Mutating a minibinder against a Sporomusaceae histidine kinase

A tryptophan near the end of the target's chain gives this site its most distinctive side chain, a broad ring able to make both hydrophobic contacts and a hydrogen bond. The target is a histidine kinase from Sporomusaceae, or possibly one domain of it, and the binder is a 94-residue helical miniprotein. Every structure and effect described here comes from a prediction model, and none has been measured.

Target sequence: MINDVQDVKDVAKEKSRQLNCEIDKELKLQERLNRIAHDLRDAVDMTIEMRQQSPQSKGEVTRLWENFLGQFLGYIKHRSKESKDNLLSGISWTRMKLF

Starting binder sequence: NSSSSDSEKFDEFYEEARAALAALFLAVLDPEGSSQESLEELAALLRSYAERAKEIAAEVSDEIDKQMARELAKMFEEFERQVIERIRERARNS

Folding the sequences together gives this model.
């Protein structure tokens, strides 16, 4: 992927260089989150298939998702307490459209 | 006599809340497969957890636990609102 941010380096203010560094960190995070979202979409597709093929597996599939969500949310809780920074702070739940 | 610390109360609630989130997630995955009754039960569950999260926030002393419990209460309240709107939409379209 060609990053056009590199083309602005020659404008050359210290403020511009600091902003570009911050933008790059944000892009790396976004890219990581995109990869995670792809894996989650694959897991959702597997879940749908398992539930359609075997209705008896609904309880087991639910347990797998509960364990995954619990481990992930547990990590967020742990790191929030370690860092003294509530990592849930500022989330707009309204923007998280479920339906 | 309770041996649980304030932090243990938050931790236990946090672990219990994942069942509500899993049920919500599965309803979101298959909204046509969820009955009207099941969605109503999910909305009631989300409301119950929102109220429980507010109680936990009032009971615990750790500031991070309080903040997180308050955020979970907001989350459960908003998700309840969205489930209720889904129920209303299905009623209008059926």
């Amino acid at each position: 992927m060609i990053n056009d941010v590199q083309d602005v380096k020659d404008v050359a203010k210290e403020k511009s260089r600091q902003l570009n560094c911050e933008i790059d960190k944000e892009l790396k995070l976004q890219e990581r989150l995109n990869r995670i979202a792809h894996d989650l979409r694959d897991a959702v597709d597997m879940t749908i298939e398992m539930r359609q093929q075997s209705p008896q597996s609904k309880g087991e599939v639910t347990r797998l998702w509960e364990n995954f969500l619990g481990q992930f949310l547990g990590y967020i809780k742990h790191r929030s307490k370690e860092s003294k920074d509530n990592l849930l702070s500022g989330i707009s739940w309204t923007r998280m459209k479920l339906f | 006599n309770s041996s649980s610390s304030d932090s243990e109360k938050f931790d236990e609630f946090y672990e219990e809340a994942r069942a509500a989130l899993a049920a919500l997630f599965l309803a979101v995955l298959d909204p046509e497969g969820s009955s009207q009754e099941s969605l109503e039960e999910l909305a009631a569950l989300l409301r119950s957890y929102a109220e429980r999260a507010k109680e936990i926030a009032a009971e615990v002393s750790d500031e991070i636990d309080k903040q997180m419990a308050r955020e979970l209460a907001k989350m459960f309240e908003e998700f309840e609102r969205q489930v209720i709107e889904r129920i209303r939409e299905r009623a209008r379209n059926s």

The binder meets the target mainly through its first and third helices. Each step mutates the incumbent, the best design so far, and is compared with it.

1. Does A19V/L21E damage binding to the target? Result: It doesn't; predicted binding is stable, and the incumbent stays. Binder position 19 has no lasting target contact as Ala or Val, and position 21 only grazes the target's Leu73 as Leu or Glu. These first-helix positions seem to have little at stake here.

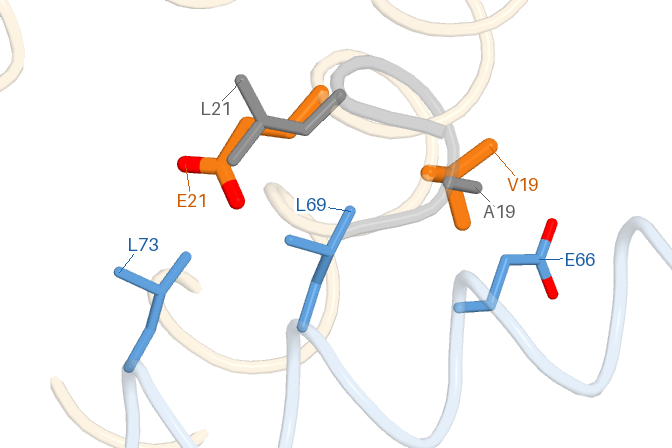
A19V/L21E is shown near the target's Glu66, Leu69 and Leu73, with old side chains gray, new ones orange and target residues blue. Only one of the repeated predictions is pictured each time, with dashes for its possible hydrogen bonds; a bond that most other predictions lack is treated as absent in the text.

2. Would A22L/Q82E tighten or loosen the grip on the target? Result: Loosen it, the model predicts, so the pair is dropped. The binder's Ala22 rests against the target's Glu66, while its Gln82 hydrogen-bonds to the backbone of the target's Met96 and Leu98. The variant cannot be placed reliably. Leucine may crowd its spot, or glutamate may fail because it cannot donate hydrogen bonds as glutamine does.

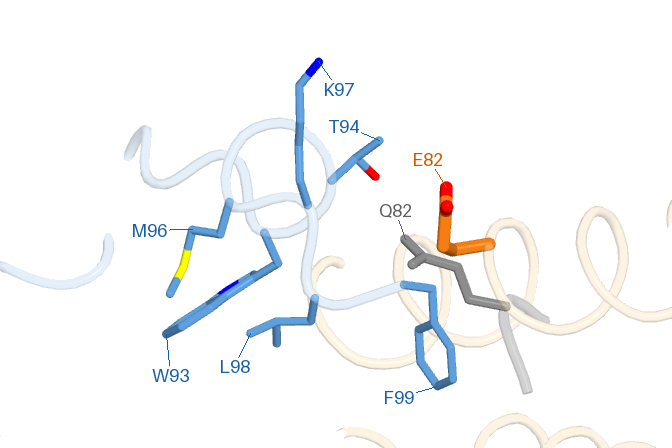
Q82E is shown with the target's Trp93, Met96 and Leu98.

3. If the binder carried D65F/E78F, would its binding get stronger? Result: No, it is predicted to weaken, and the incumbent stands. On the third helix, the binder's Asp65 forms a salt bridge with the target's Lys81, and its Glu78 lies against the target's Trp93 and Thr94. The variant's position is uncertain. Phenylalanine cannot keep that salt bridge, though either ring could be responsible.

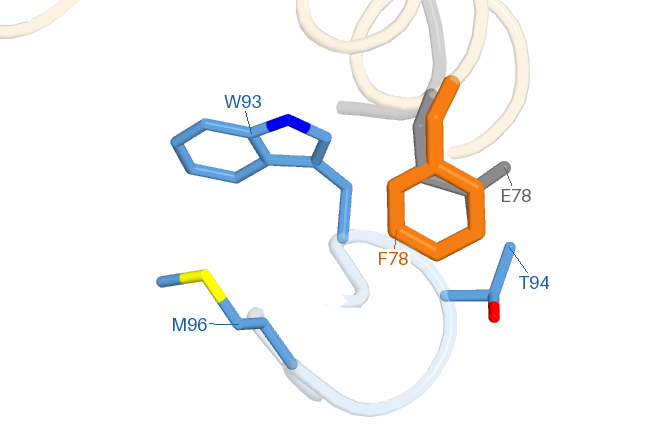
E78F is shown with the target's Trp93, Thr94 and Met96.

4. Does the Y14A/L21Y variant bind more tightly than the incumbent? Result: No; predicted binding is weaker, and it is set aside. The binder's Tyr14 leans on the target's Leu73 and Lys77 and hydrogen-bonds to the Leu73 backbone, whereas its Leu21 only brushes Leu73. No dependable arrangement emerges for the variant. Losing the tyrosine's ring and hydroxyl is a plausible cause, but new bulk at position 21 may also matter.

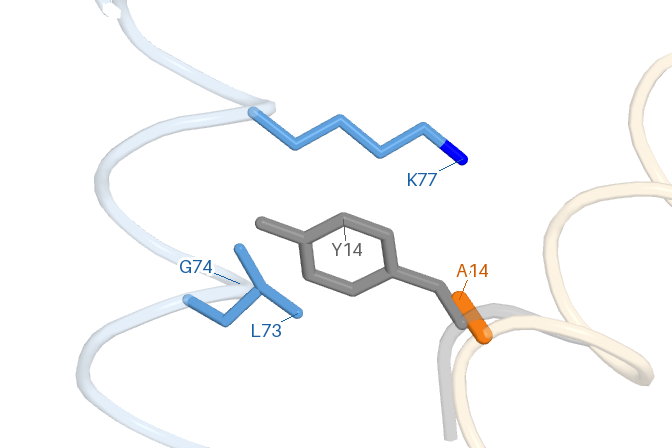
Y14A is shown with the target's Leu73, Gly74 and Lys77.

5. Assume F79N were introduced. Is binding predicted to drop? Result: Yes, it is predicted to drop, so Phe79 stays in the binder. Its ring contacts the target's Trp93 and Leu98, and with asparagine the model has no clear placement for the binder. This lone mutation suggests that a small polar amide is a poor partner for those hydrophobic side chains.

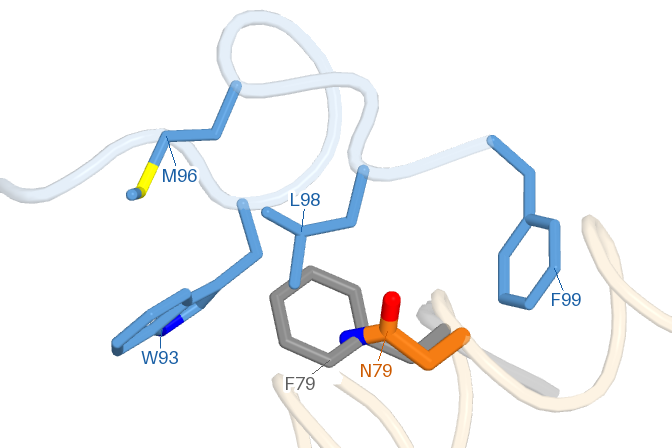
F79N is shown with the target's Trp93, Met96, Leu98 and Phe99.

6. Does E71D/M75G push affinity up or down? Result: Up, by prediction, and this becomes the incumbent. The binder's Glu71 touched the target's Leu88 and Ser89 and hydrogen-bonded to Trp93. The shorter Asp71 keeps Leu88, hydrogen-bonds to the target's Asn86, and bonds to Trp93 through its own backbone. Binder position 75, which lay against Trp93 as methionine, hardly reaches it as glycine. Smaller residues may let the target settle closer, though neither mutation is tested alone.

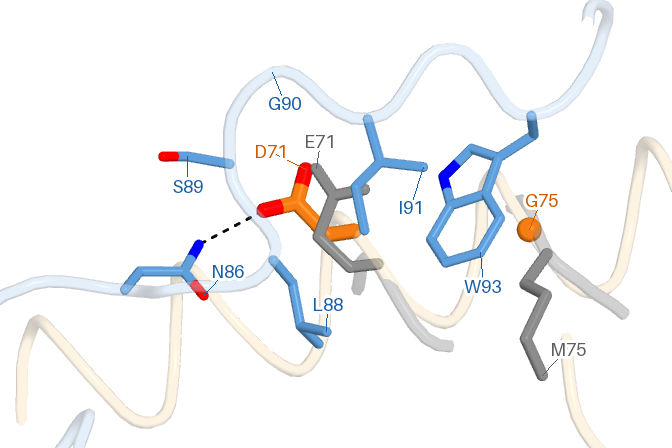
E71D/M75G is shown with the target's Asn86, Leu88, Ser89 and Trp93.

7. Does R18E damage binding? Result: It doesn't; predicted binding improves, and the mutation is kept. The binder's Arg18 touched the target's Gly70 and Leu73 and hydrogen-bonded to the Gly70 backbone. Glu18 stays against Leu73 and bonds to the target's Gly74 backbone instead, while the binder's Leu21 comes into firmer contact with Leu73. Glycines leave a helix's backbone exposed, and the shorter side chain may fit that surface better.

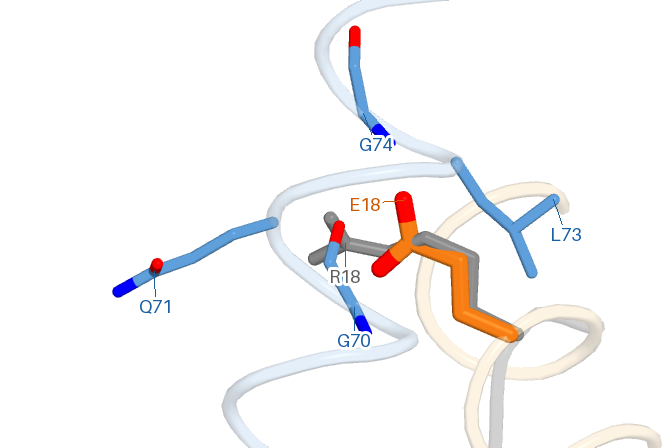
R18E is shown with the target's Gly70, Leu73 and Gly74.

8. Would I64Y/K74I tighten or loosen the grip? Result: Loosen it sharply, according to the model, so the pair is rejected. The binder's Ile64 nestles among the target's Ser80, Lys81, Lys84 and Asp85, while its Lys74 only skims the target's Trp93. The variant has no trustworthy placement. Tyrosine may be too large for the isoleucine's niche, although K74I could share the blame.

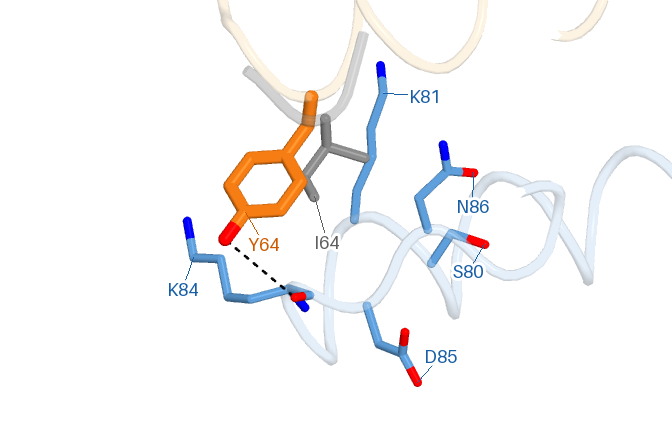
I64Y is shown with the target's Ser80, Lys81, Lys84 and Asp85.

9. If the binder carried S38E, would binding get stronger? Result: No, predicted binding stays about the same, and the incumbent remains. Position 38, on the binder's second helix, has no persistent target contact with either residue. The binder's Pro31 picks up the target's Phe99, without evident benefit.

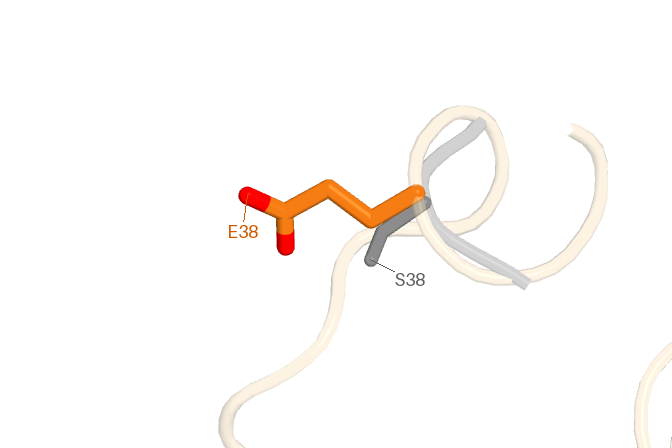
S38E is shown, with no target residue near enough to draw.

10. Does the M68I/V83I variant bind more tightly than the incumbent? Result: No; modelled binding is weaker, and it is discarded. The binder's Met68 reaches the target's Lys77, Ser80, Asn86 and Leu88, but Ile68 loses Lys77 and only grazes the rest. Binder position 83 keeps the target's Phe99 either way, while the binder's Asp30 slips off the target's Arg51. The contacts suggest that methionine's flexible reach is missed, though its effect is not isolated.

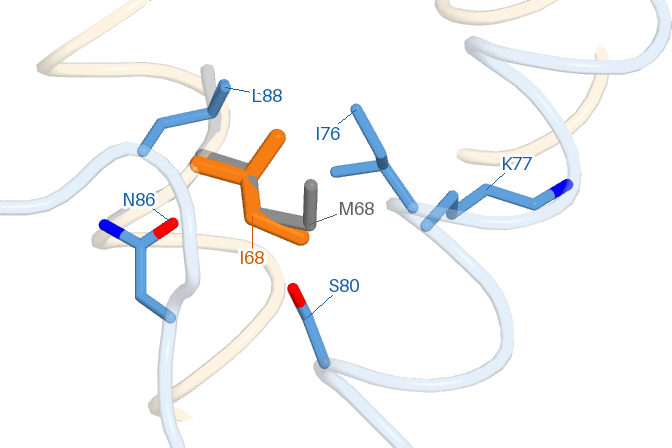
M68I is shown with the target's Lys77, Ser80, Asn86 and Leu88.

11. Assume L26M/L29I were introduced. Is binding predicted to drop? Result: No, it is predicted to rise, and both mutations carry forward. Late in the binder's first helix, Met26 keeps leucine's contacts with the target's Thr62 and Trp65 but gives up Glu66. The binder's Ile29 keeps the target's Val44 and adds Thr47. Both positions remain hydrophobic, so a better match of shape is the likely reason, from either or both.

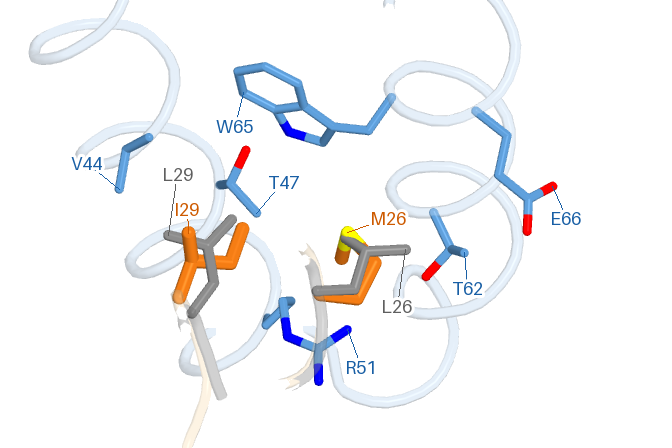
L26M/L29I is shown with the target's Val44, Thr47, Thr62, Trp65 and Glu66.

12. Does I64T/R86L push affinity up or down? Result: Down, in the prediction, so the incumbent holds. The binder's Thr64 still meets the target's Ser80 and Lys81 but loses Lys84 and Asp85. Binder position 86 touches the target's Phe99 as Arg or Leu. New contacts, from the binder's Ser7 to Lys81 and its Leu24 to Phe99, do not compensate. Taken with step 8, this hints that position 64 prefers isoleucine's size, though both tests include another mutation.

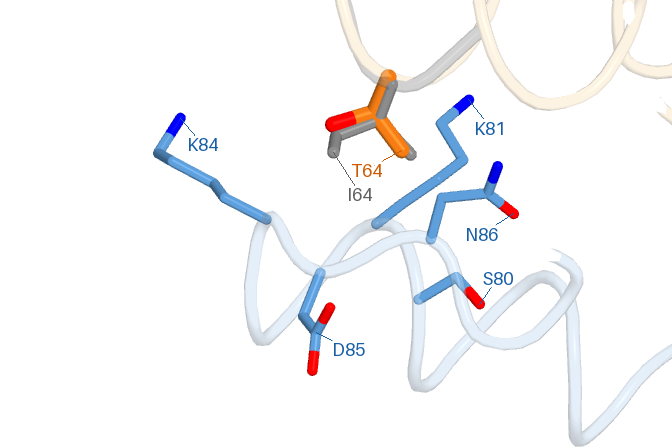
I64T is shown with the target's Ser80, Lys81, Lys84 and Asp85.

13. Does Y49M/Q67E damage binding? Result: It doesn't; computed binding improves, giving a new incumbent. Position 49, on the binder's second helix, makes no regular target contact before or after. Binder position 67 rests on the target's Asn86 as either Gln or Glu. The contacts do not explain the gain.

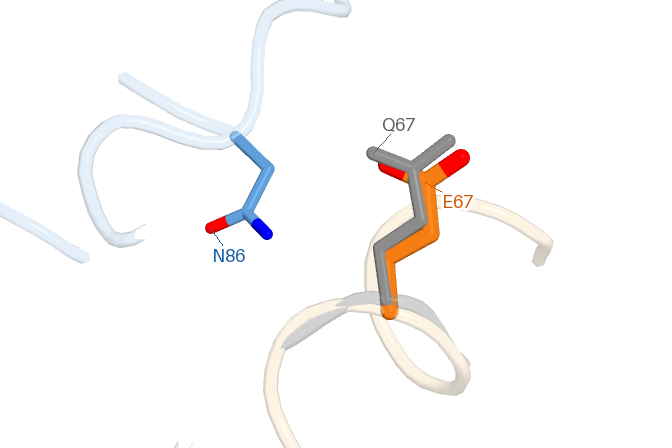
Q67E is shown with the target's Asn86.

14. Would S38E tighten or loosen the grip of this newer incumbent? Result: Likely neither; the prediction is level, and the mutation is not adopted. As in step 9, binder position 38 stays clear of the target, so the added charge has no evident partner there.

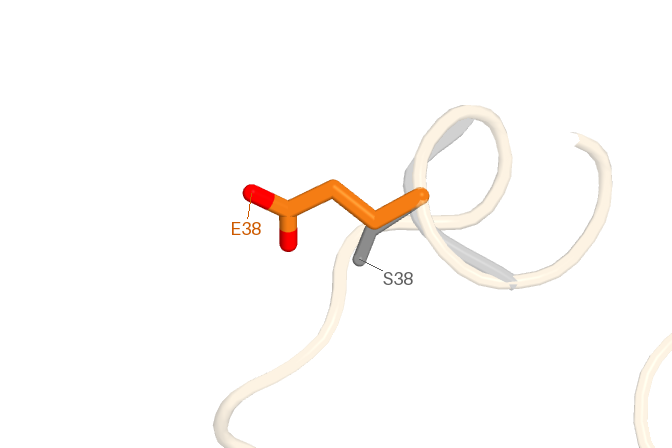
S38E is shown, with the target too distant to draw.

15. If the binder carried D11Y/M26V, would binding get stronger? Result: No, it is predicted to weaken greatly, and the pair is left behind. The binder's Asp11 forms a salt bridge with the target's Lys77, whereas Tyr11 finds no lasting partner. The binder's short Val26 loses the target's Trp65 and only brushes Arg51 and Thr62. Both ends of the first helix give up contacts, and either loss could be costly.

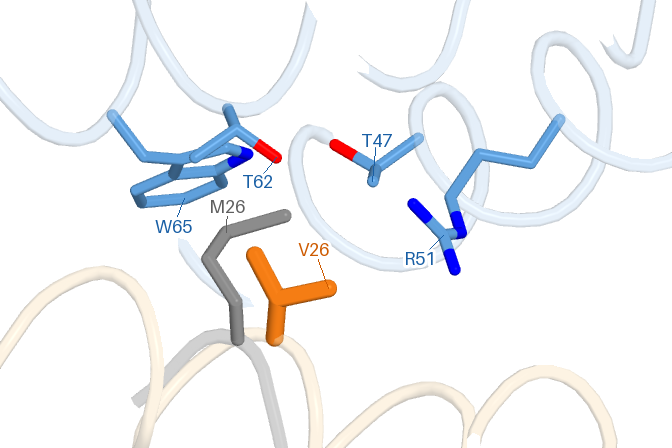
M26V is shown with the target's Arg51, Thr62 and Trp65.

16. Does the M26Q/D71N variant bind more tightly than the incumbent? Result: No; predicted binding is far weaker, and the incumbent stays. The binder's Gln26 keeps the target's Thr62 but loses Trp65. The binder's Asn71 still meets the target's Leu88 and Trp93, but trades the hydrogen bond to Asn86 for one to the Leu88 backbone. The binder's Leu21 also leaves the target's Leu73. Each mutation roughly preserves size, so chemistry may be the issue: polarity at 26, lost charge at 71, or both.

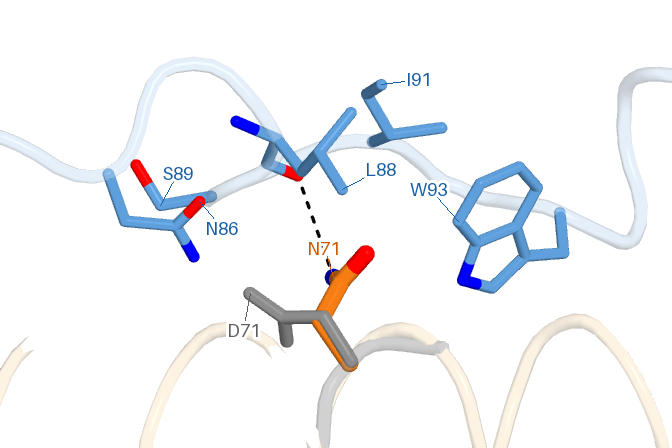
D71N is shown with the target's Asn86, Leu88 and Trp93.

17. Assume S5E/A22T were introduced. Is binding predicted to drop? Result: No, it is predicted to stay level, and the incumbent is retained. Binder position 5 has no stable target contact as Ser or Glu. The binder's Thr22 keeps alanine's contact with the target's Glu66 and adds Leu69, with no clear reward.

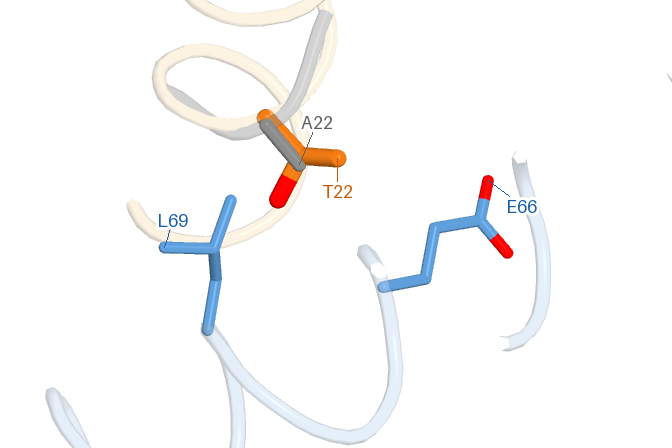
A22T is shown with the target's Glu66 and Leu69.

18. Does A22T alone push affinity up or down? Result: Neither direction, the model suggests, so it is not taken up. The binder's Thr22 again touches the target's Glu66 and Leu69, while the binder's Asp30 loses contact with the target's Arg51. Position 22 apparently has room for a little more than alanine, but an extra contact need not bring a gain.

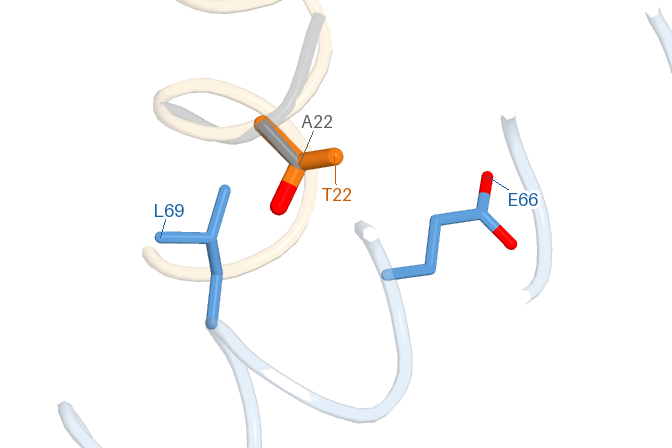
A22T is shown beside the target's Glu66 and Leu69.

The best design overall is the incumbent from step 13, carrying R18E/L26M/L29I/Y49M/Q67E/E71D/M75G. It is predicted to bind far better than the starting design, and its modelled interface is confident.

Final binder sequence: NSSSSDSEKFDEFYEEAEAALAALFMAVIDPEGSSQESLEELAALLRSMAERAKEIAAEVSDEIDKEMARDLAKGFEEFERQVIERIRERARNS

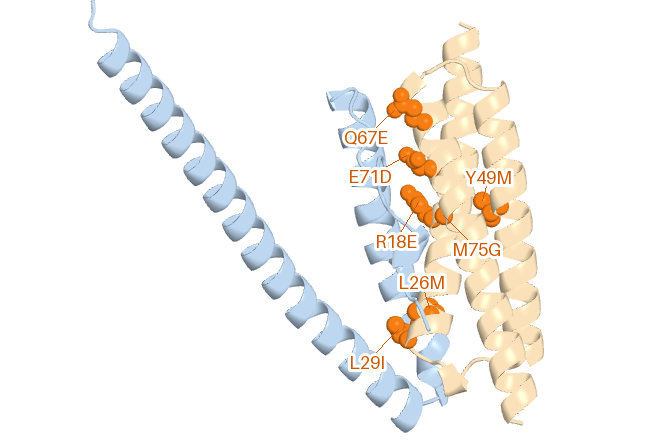
The whole final complex is shown with the target pale blue, the binder pale orange and side chains that differ from the start as orange spheres.

What does this target want from a binder? Along the binder's first helix, the predictions favor Asp11 paired with the target's Lys77, Tyr14 against its Leu73, and Glu18 by its Gly70 and Gly74. Further along, they favor hydrophobic side chains: the binder's Phe25 and Met26 on the target's Trp65, and Ile29 on its Val44. The binder's Asp30 adds a salt bridge to the target's Arg51.

Along the third helix, they favor the binder's Ile64 and Asp65 around the target's Lys81, a long flexible Met68 reaching Leu88, and Asp71, accompanied by Gly75, between the target's Asn86 and Trp93. The binder's aromatic Phe79 sits against the target's Trp93 and Leu98, and its Gln82 hydrogen-bonds to the backbone of the target's tail.

The predictions disfavor replacing salt-bridging aspartates with aromatic rings, resizing position 64, shortening 26 or 68, and putting a polar amide at 26 or 79. Only Glu18 and Phe79 among these preferences are supported by single mutations; the rest are inferred from paired changes or contacts. The changes tried at binder positions 5, 19 and 38 appear to offer little.